User: Which surface does this antibody Fv cover on its target, a bacterial transcriptional coactivator p15 (PC4) C-terminal domain-containing protein?

Target: MSAQLIFRDKYIYTNGAIREMVIWRLPDTDSERPHGLKYRLYYGHSDKCLVRYDNERGKGDHRHEGSQEAPYTFISVEQLIQDFKADIERLRGNQYE

Starting binder: VH: QVQLVQSGAEVKKPGASVKVSCKASGYTNKYDDFNWMRQAPGQGLEWMGWIEISKGETKYADKFQGRVTFTLDTSISTAYMELSRLRSDDTAVYYCAREKVYHGRPLAYWGQGTLVTVSS VL: DVVMTQSPLSLPVTLGQPASISCRSSQSLLDPLFLTNLHWYLQKPGQSPQLLIYKASNRLSGVPDRFSGSGSGTDFTLKISRVEAEDVGVYYCMQNFFVNYTFGQGTKLEIK

Modelled complex:
């Protein structure tokens, strides 16, 4: 049984920053992913991550911003995407000046 | 500009496999994935799936799952589509195309097409 | 899968007159970032498809300004303000919001 892709998106901003989102439904749940989803949401440049949400096996749900990493409380796919979108909007506002 | 050149036409028997190549040249973005489509004679376009250049992940359209395999050879900027257990209704022109992430991932660059004829 | 329905499927047009092609999706194509994931292609006779309009309304560089796209959500329109002989071919809409990309059936535009 393989993971099933349920959401994917890519976008490149005018300043060259990339937004990548991928969400998979796993065939089984486990303690690290009790919701049964594997995901990676990335915003940054090819050589520099600005913000990332992921749940690689062994890590659980996590959020990275710059050099900082913290557990992320997963609620839903919709909330995950909104949290990620809000981070992008904030980070792009910092670059606008 | 990006150019996509596909391998030549093929004639196959039912039950055989075919492998079509798609070589990219010109500007290349590692986020602009390869997609495969086909078009049966007199019919519309049918999406077969994509392969992601950066990580090699694939998505196959449900109709082709289990019969199609996409691969890459990044050293020569070439994508491959292999379709197995061919049937007469697989006769079609097969297209590769590349997405353009800067425009929301439309299929912006297309190969010239490869006619695959499956006949007994 | 999301079904993309085009109308008309056959569109005879007098040279110099406007043309309009409708595309309807079975589900909304508006993503959470307010980007419309609907694109228009033209396949001229004997040629590969070519991109005309991306994200519903954006003309690709080099596409004449007589082509315009509009719509959002589920209903989309491609318009040609003044049809020329080079516009003959089959027009396709395509969505890439859902994980299985789908094309409309095609609209064959021809000069009558």
């Amino acid at each position: 049984m393989s993971a099933q892709l349920i959401f994917r998106d890519k976008y490149i901003y005018t300043n060259g920053a990339i937004r990548e989102m991928v969400i998979w439904r796993l065939p089984d749940t486990d303690s690290e992913r009790p919701h049964g989803l594997k995901y990676r949401l990335y915003y940054g440049h090819s050589d520099k991550c600005l913000v990332r949400y992921d749940n690689e096996r062994g890590k659980g749900d996590h959020r990275h911003e710059g050099s900082q990493e913290a557990p992320y409380t997963f609620i839903s796919v919709e909330q995950l995407i909104q949290d990620f979108k809000a981070d992008i909007e904030r980070l792009r506002g910092n670059q606008y000046e | 500009q990006v150019q996509l050149v596909q391998s030549g036409a093929e004639v196959k028997k039912p039950g055989a496999s075919v492998k079509v190549s798609c070589k990219a040249s010109g500007y290349t973005n590692k986020y602009d994935d390869f997609n495969w489509m086909r078009q049966a004679p007199g019919q519309g376009l049918e999406w077969m799936g994509w392969i992601e250049i950066s990580k090699g992940e694939t998505k196959y359209a449900d109709k082709f799952q289990g019969r199609v395999t996409f691969t890459l050879d990044t050293s020569i900027s070439t994508a491959y589509m292999e379709l197995s257990r061919l049937r007469s209704d697989d006769t079609a022109v097969y297209y590769c195309a590349r997405e353009k992430v800067y425009h929301g991932r439309p299929l912006a660059y297309w190969g010239q097409g490869t006619l695959v004829t499956v006949s007994s | 899968d999301v079904v993309m329905t085009q109308s008309p499927l056959s569109l005879p047009v007098t040279l110099g007159q406007p043309a309009s092609i409708s595309c309807r999706s079975s589900q909304s194509l508006l993503d959470p970032l307010f980007l419309t994931n609907l694109h228009w292609y033209l396949q001229k006779p004997g040629q590969s498809p070519q991109l005309l309009i991306y994200k519903a309304s954006n003309r690709l560089s080099g596409v004449p300004d007589r082509f315009s796209g509009s719509g959002s959500g589920t209903d989309f329109t491609l318009k040609i303000s003044r049809v020329e002989a080079e516009d003959v071919g089959v027009y396709y809409c395509m969505q890439n919001f859902f994980v299985n990309y789908t094309f409309g059936q095609g609209t064959k535009l021809e000069i009558k």

Expert: It covers strands near the target's N-terminus, where charged and hydrophobic side chains mingle, and part of a helix. No binder here has been made or assayed, so structures and outcomes alike are predictions. Numbering is sequential along each chain.

User: With methionine in place of light Asp31 and threonine in place of light Asn96, would binding get stronger?

Expert: No, it is predicted to weaken greatly. Light Asp31 starts near the like-charged target Asp9, and light Asn96 has no steady contact. The candidate cannot be placed reliably, so contacts cannot explain the loss.

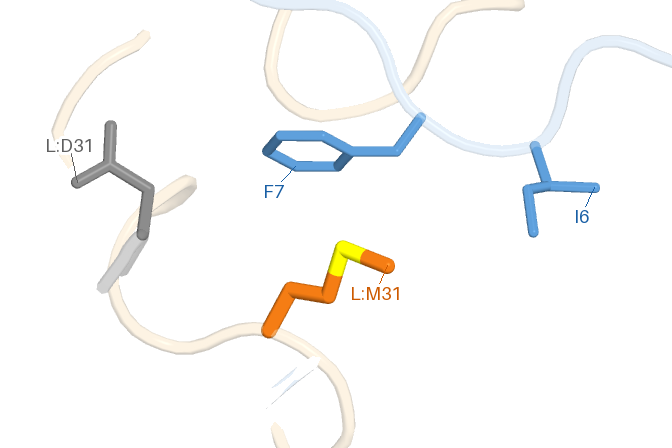
Methionine (orange) in place of light Asp31 (gray), overlaid on the earlier pose, with target Ile6 and Phe7 (blue). Dashes in these pictures mark polar contacts in a single prediction; only those that persist from model to model count as bonds in the text.

User: Is phenylalanine in place of heavy Leu107 a downgrade?

Expert: No, a predicted upgrade, and it becomes the best design so far. Neither residue at this CDR-H3 position steadily touches the target, so the effect may be indirect. The pose shifts: heavy Arg105 leaves the like-charged target Arg8 but loses its salt bridge to target Asp9, and heavy Glu52 loses its bridge to target Lys10.

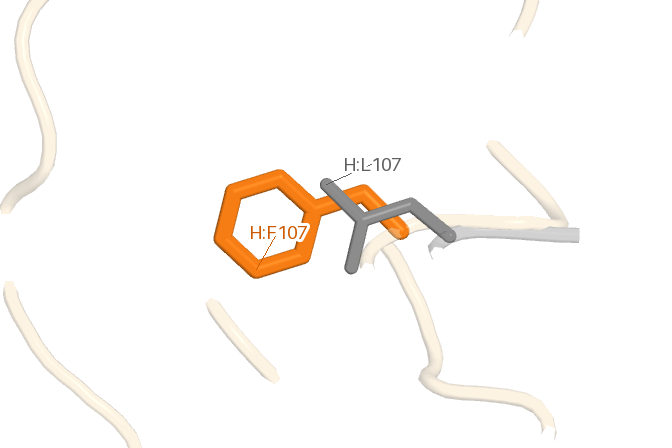
Phenylalanine in place of heavy Leu107, with no target residue close enough to draw.

User: Does tyrosine in place of heavy His103 make a weaker binder?

Expert: Yes, weaker in the prediction. This CDR-H3 histidine hydrogen-bonds to target Tyr11, while the larger tyrosine finds no lasting contact, which probably explains the cost.

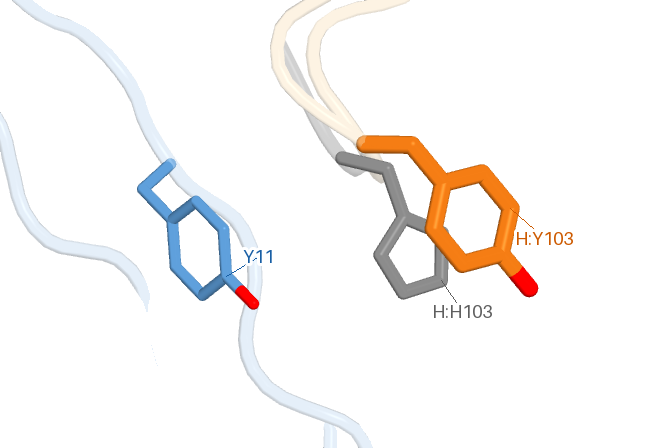
Tyrosine in place of heavy His103, with target Tyr11.

User: Does glutamate in place of heavy Asp33 strengthen binding?

Expert: No, predicted binding gets far weaker. This CDR-H1 aspartate forms salt bridges with target Arg8 and Lys10, whereas the candidate has no dependable pose. The charge is unchanged, so the extra length may be at fault.

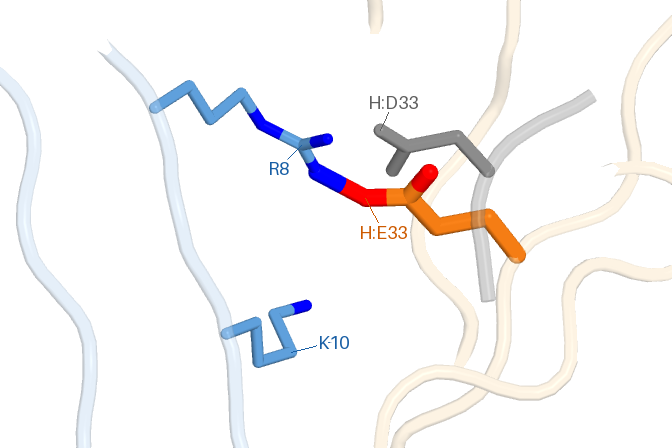
Glutamate in place of heavy Asp33, with target Arg8 and Lys10.

User: Would methionine in place of heavy Asn29, leucine in place of heavy Val101 and phenylalanine in place of light Val99 make binding worse or better?

Expert: Worse, as modelled. Methionine packs against target Ile12, which asparagine only grazes. Leucine gains a backbone hydrogen bond with that residue but loses valine's contact with target Tyr11. Phenylalanine turns a faint touch on target Leu5 into packing against Leu5 and Arg8, while heavy Glu52 switches its salt bridge from target Arg8 to Lys10. No single substitution can be blamed.

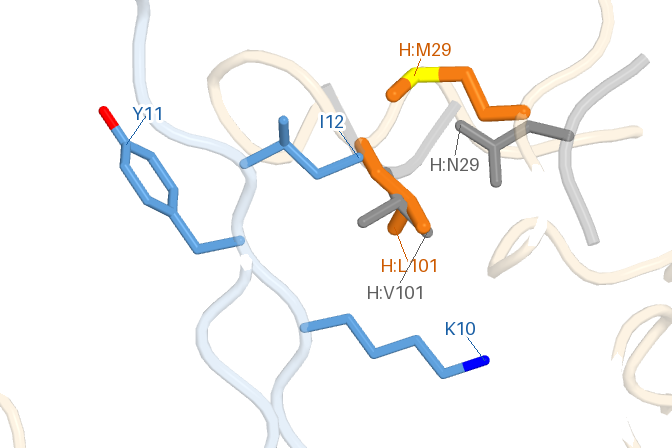
Leucine in place of heavy Val101 and methionine in place of heavy Asn29, with target Lys10, Tyr11 and Ile12.

User: With tryptophan in place of heavy Asp33, phenylalanine in place of heavy Trp50 and glycine in place of heavy His103, would binding get stronger?

Expert: No, it is expected to weaken sharply, and no trustworthy pose emerges. The original residues respectively bridge to target Arg8 and Lys10, lie against Arg8, and hydrogen-bond to Tyr11. Losing the aspartate's charge plausibly contributes, but is not isolated here.

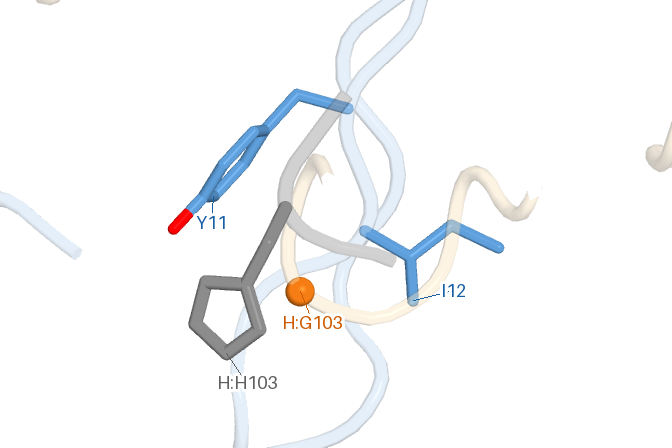
Glycine in place of heavy His103, with target Tyr11 and Ile12.

User: On the best design so far, is methionine in place of light Asp31 with threonine in place of light Asn96 a downgrade?

Expert: No, a computed upgrade, and both carry forward. Methionine gives up aspartate's contact with target Phe7, and threonine brushes target Arg8. Heavy Tyr31 gains packing against target Ile12 and light Leu35 against target Met21, while light Leu33 leaves target Lys85. The same pair fares badly without heavy Phe107, so its benefit may depend on the shifted pose.

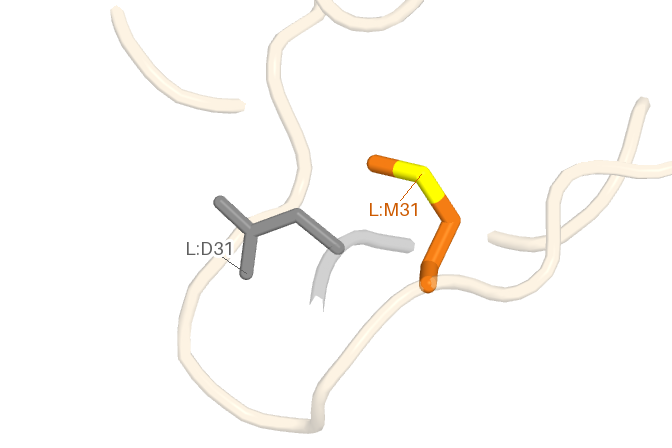
Methionine in place of light Asp31, with the old binder overlaid on the new pose and no target residue close enough to draw.

User: Does tryptophan in place of heavy Tyr31 weaken binding?

Expert: No, predicted binding is essentially unchanged, so tyrosine stays. Both aromatics rest against target Ile12 and Ile18 and make a backbone hydrogen bond to Lys10. Extra packing, by tryptophan against target Lys10 and light Phe34 against target Met21, brings no evident benefit.

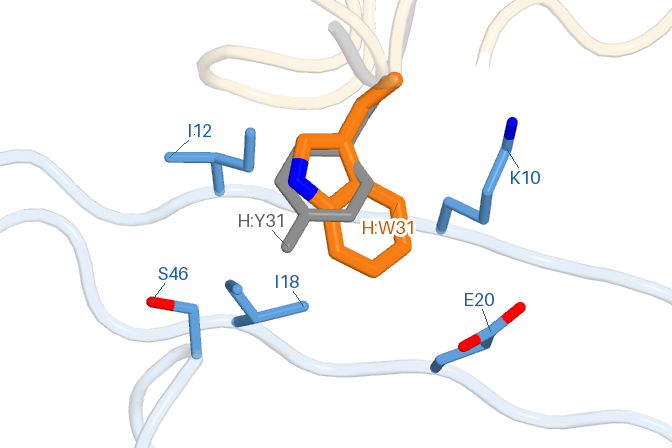
Tryptophan in place of heavy Tyr31, with target Lys10, Ile12, Ile18 and Glu20.

User: Does aspartate in place of heavy Glu99 strengthen binding?

Expert: Yes, it strengthens predicted binding and is kept. The CDR-H3 glutamate forms salt bridges with target Arg8 and Lys10, whereas the shorter aspartate has no stable target contact. The contacts do not explain this gain.

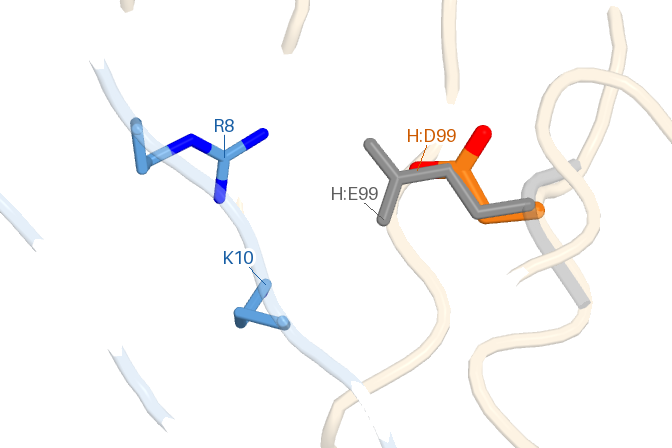
Aspartate in place of heavy Glu99, with target Arg8 and Lys10.

User: Would arginine in place of heavy Tyr102 and glutamate in place of heavy His103 be worse or better?

Expert: Worse, by prediction. Arginine keeps tyrosine's contact with target Ile12 and trades packing against Thr14 for hydrogen bonds to the Tyr13 and Thr14 backbone. Histidine now lies against target Tyr11 and Tyr13, pairs backbones with Ile12 and hydrogen-bonds to Thr14, while glutamate merely skims Tyr11. Those losses may matter, though either substitution could be responsible.

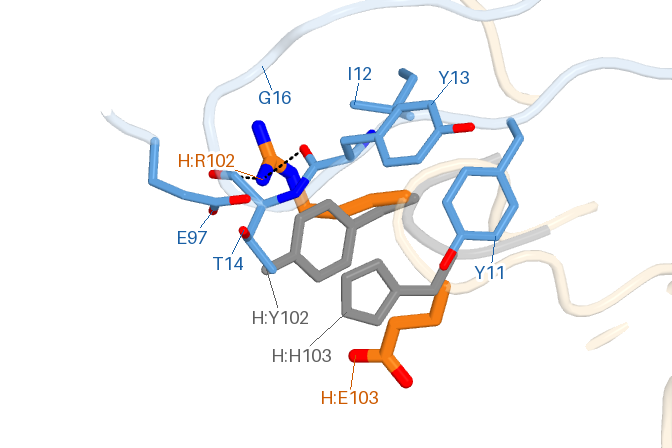
Arginine in place of heavy Tyr102 and glutamate in place of heavy His103, with target Tyr11 through Thr14.

User: With alanine in place of heavy His103, would binding get stronger?

Expert: No, it is predicted to weaken. Alanine retains contact with target Tyr11 and the backbone bond to Ile12, but seems too small to reach Tyr13 and lacks the hydrogen bond to Thr14.

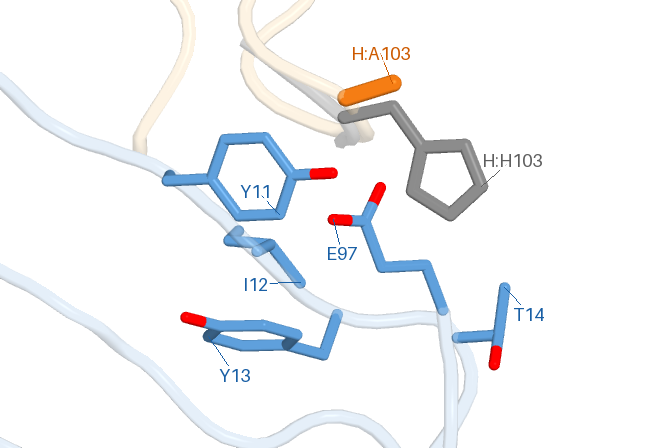
Alanine in place of heavy His103, with target Tyr11 through Thr14 and Glu97.

User: Is asparagine in place of heavy Asp33 a downgrade?

Expert: Yes, a large predicted downgrade. The salt bridges to target Arg8 and Lys10 give way to a hydrogen bond with Lys10. Heavy Glu52 also nears the like-charged target Glu20, and heavy His103 trades target Tyr13 for Glu97. Alongside the glutamate result, this suggests that both charge and length matter here.

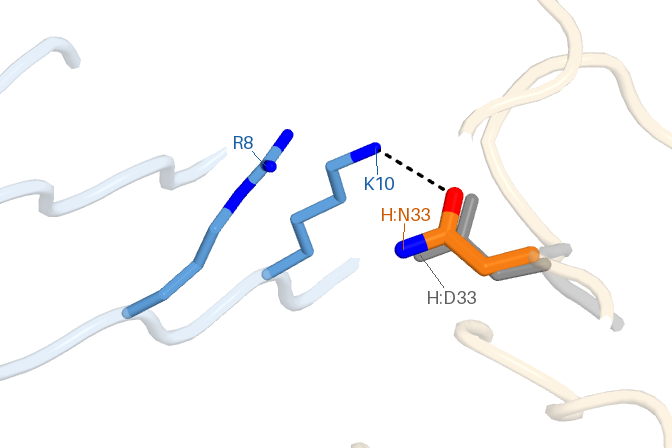
Asparagine in place of heavy Asp33, with target Arg8 and Lys10.

User: Does isoleucine in place of heavy His103 make a weaker binder?

Expert: Yes, far weaker as computed. Histidine engages target Tyr11 through Thr14, while this candidate's placement is uncertain. Branching next to the backbone might disturb the pairing with target Ile12.

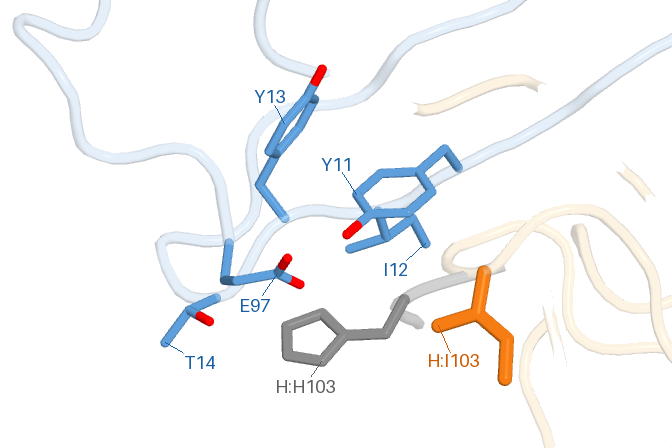
Isoleucine in place of heavy His103, overlaid on the earlier pose, with target Tyr11 through Thr14.

User: Do serine in place of heavy Asn29 and valine in place of light Thr96 strengthen binding?

Expert: No, modelled binding stays about the same, and neither is kept. Serine grazes target Ile12 as asparagine does, and valine drops threonine's faint contact with target Arg8. Changes elsewhere may cancel out: light Met31 reaches target Val77, for example, while light Asn37 loses its hydrogen bond to target Asp9.

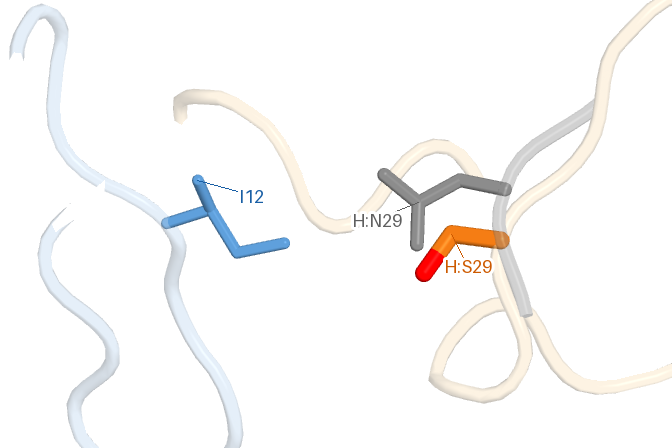
Serine in place of heavy Asn29, with target Ile12.

User: Would leucine in place of heavy His103, arginine in place of light Leu33 and leucine in place of light Phe98 be worse or better?

Expert: Better in the prediction, and all are kept. Heavy Leu103 holds target Tyr11 and the Ile12 backbone but loses Tyr13 and Thr14. Light Arg33 gives up a slight touch on target Lys85, and light Leu98 brushes target Ile6 as phenylalanine does. Light Met31 gains packing against target Phe7 and Val77, and light Pro32 against target Glu78, while light Phe97 leaves target Phe7. The added packing may outweigh the losses, but no substitution earns individual credit.

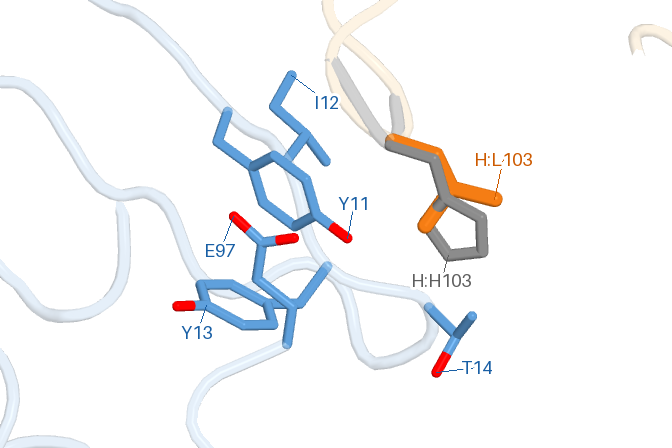
Leucine in place of heavy His103, with target Tyr11 through Thr14 and Glu97.

User: Which design is best overall?

Expert: That candidate, predicted to be far better than the start. It carries heavy Asp99, Leu103 and Phe107 with light Met31, Arg33, Thr96 and Leu98.

Its sequence: VH: QVQLVQSGAEVKKPGASVKVSCKASGYTNKYDDFNWMRQAPGQGLEWMGWIEISKGETKYADKFQGRVTFTLDTSISTAYMELSRLRSDDTAVYYCARDKVYLGRPFAYWGQGTLVTVSS VL: DVVMTQSPLSLPVTLGQPASISCRSSQSLLMPRFLTNLHWYLQKPGQSPQLLIYKASNRLSGVPDRFSGSGSGTDFTLKISRVEAEDVGVYYCMQTFLVNYTFGQGTKLEIK

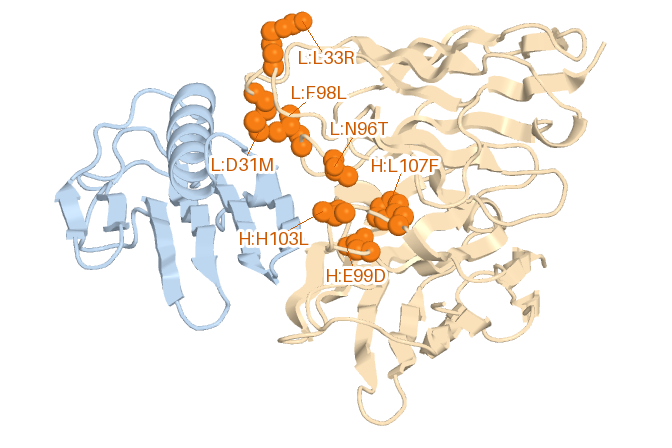
The whole complex, with the target pale blue, the binder pale orange and side chains that differ from the start as orange spheres.

User: What does this target want from a binder?

Expert: The predictions favor a short acid at heavy position 33, facing target Arg8 and Lys10, with heavy Trp50 and Glu52 also meeting Arg8. Aromatic or hydrophobic side chains at heavy positions 31 and 101 to 103 cover the region around target Ile12, supported by backbone hydrogen bonds. Nonpolar light Met31, Pro32 and Phe34 cover the helix, and light Val99 lies along target Leu5 and Ile6.

They disfavor lengthening or neutralizing heavy Asp33, and tyrosine, alanine or isoleucine at heavy position 103, where leucine is seen only alongside other substitutions. They also favor heavy Asp99 and Phe107, which lack steady target contacts, so positions behind the interface deserve attention too.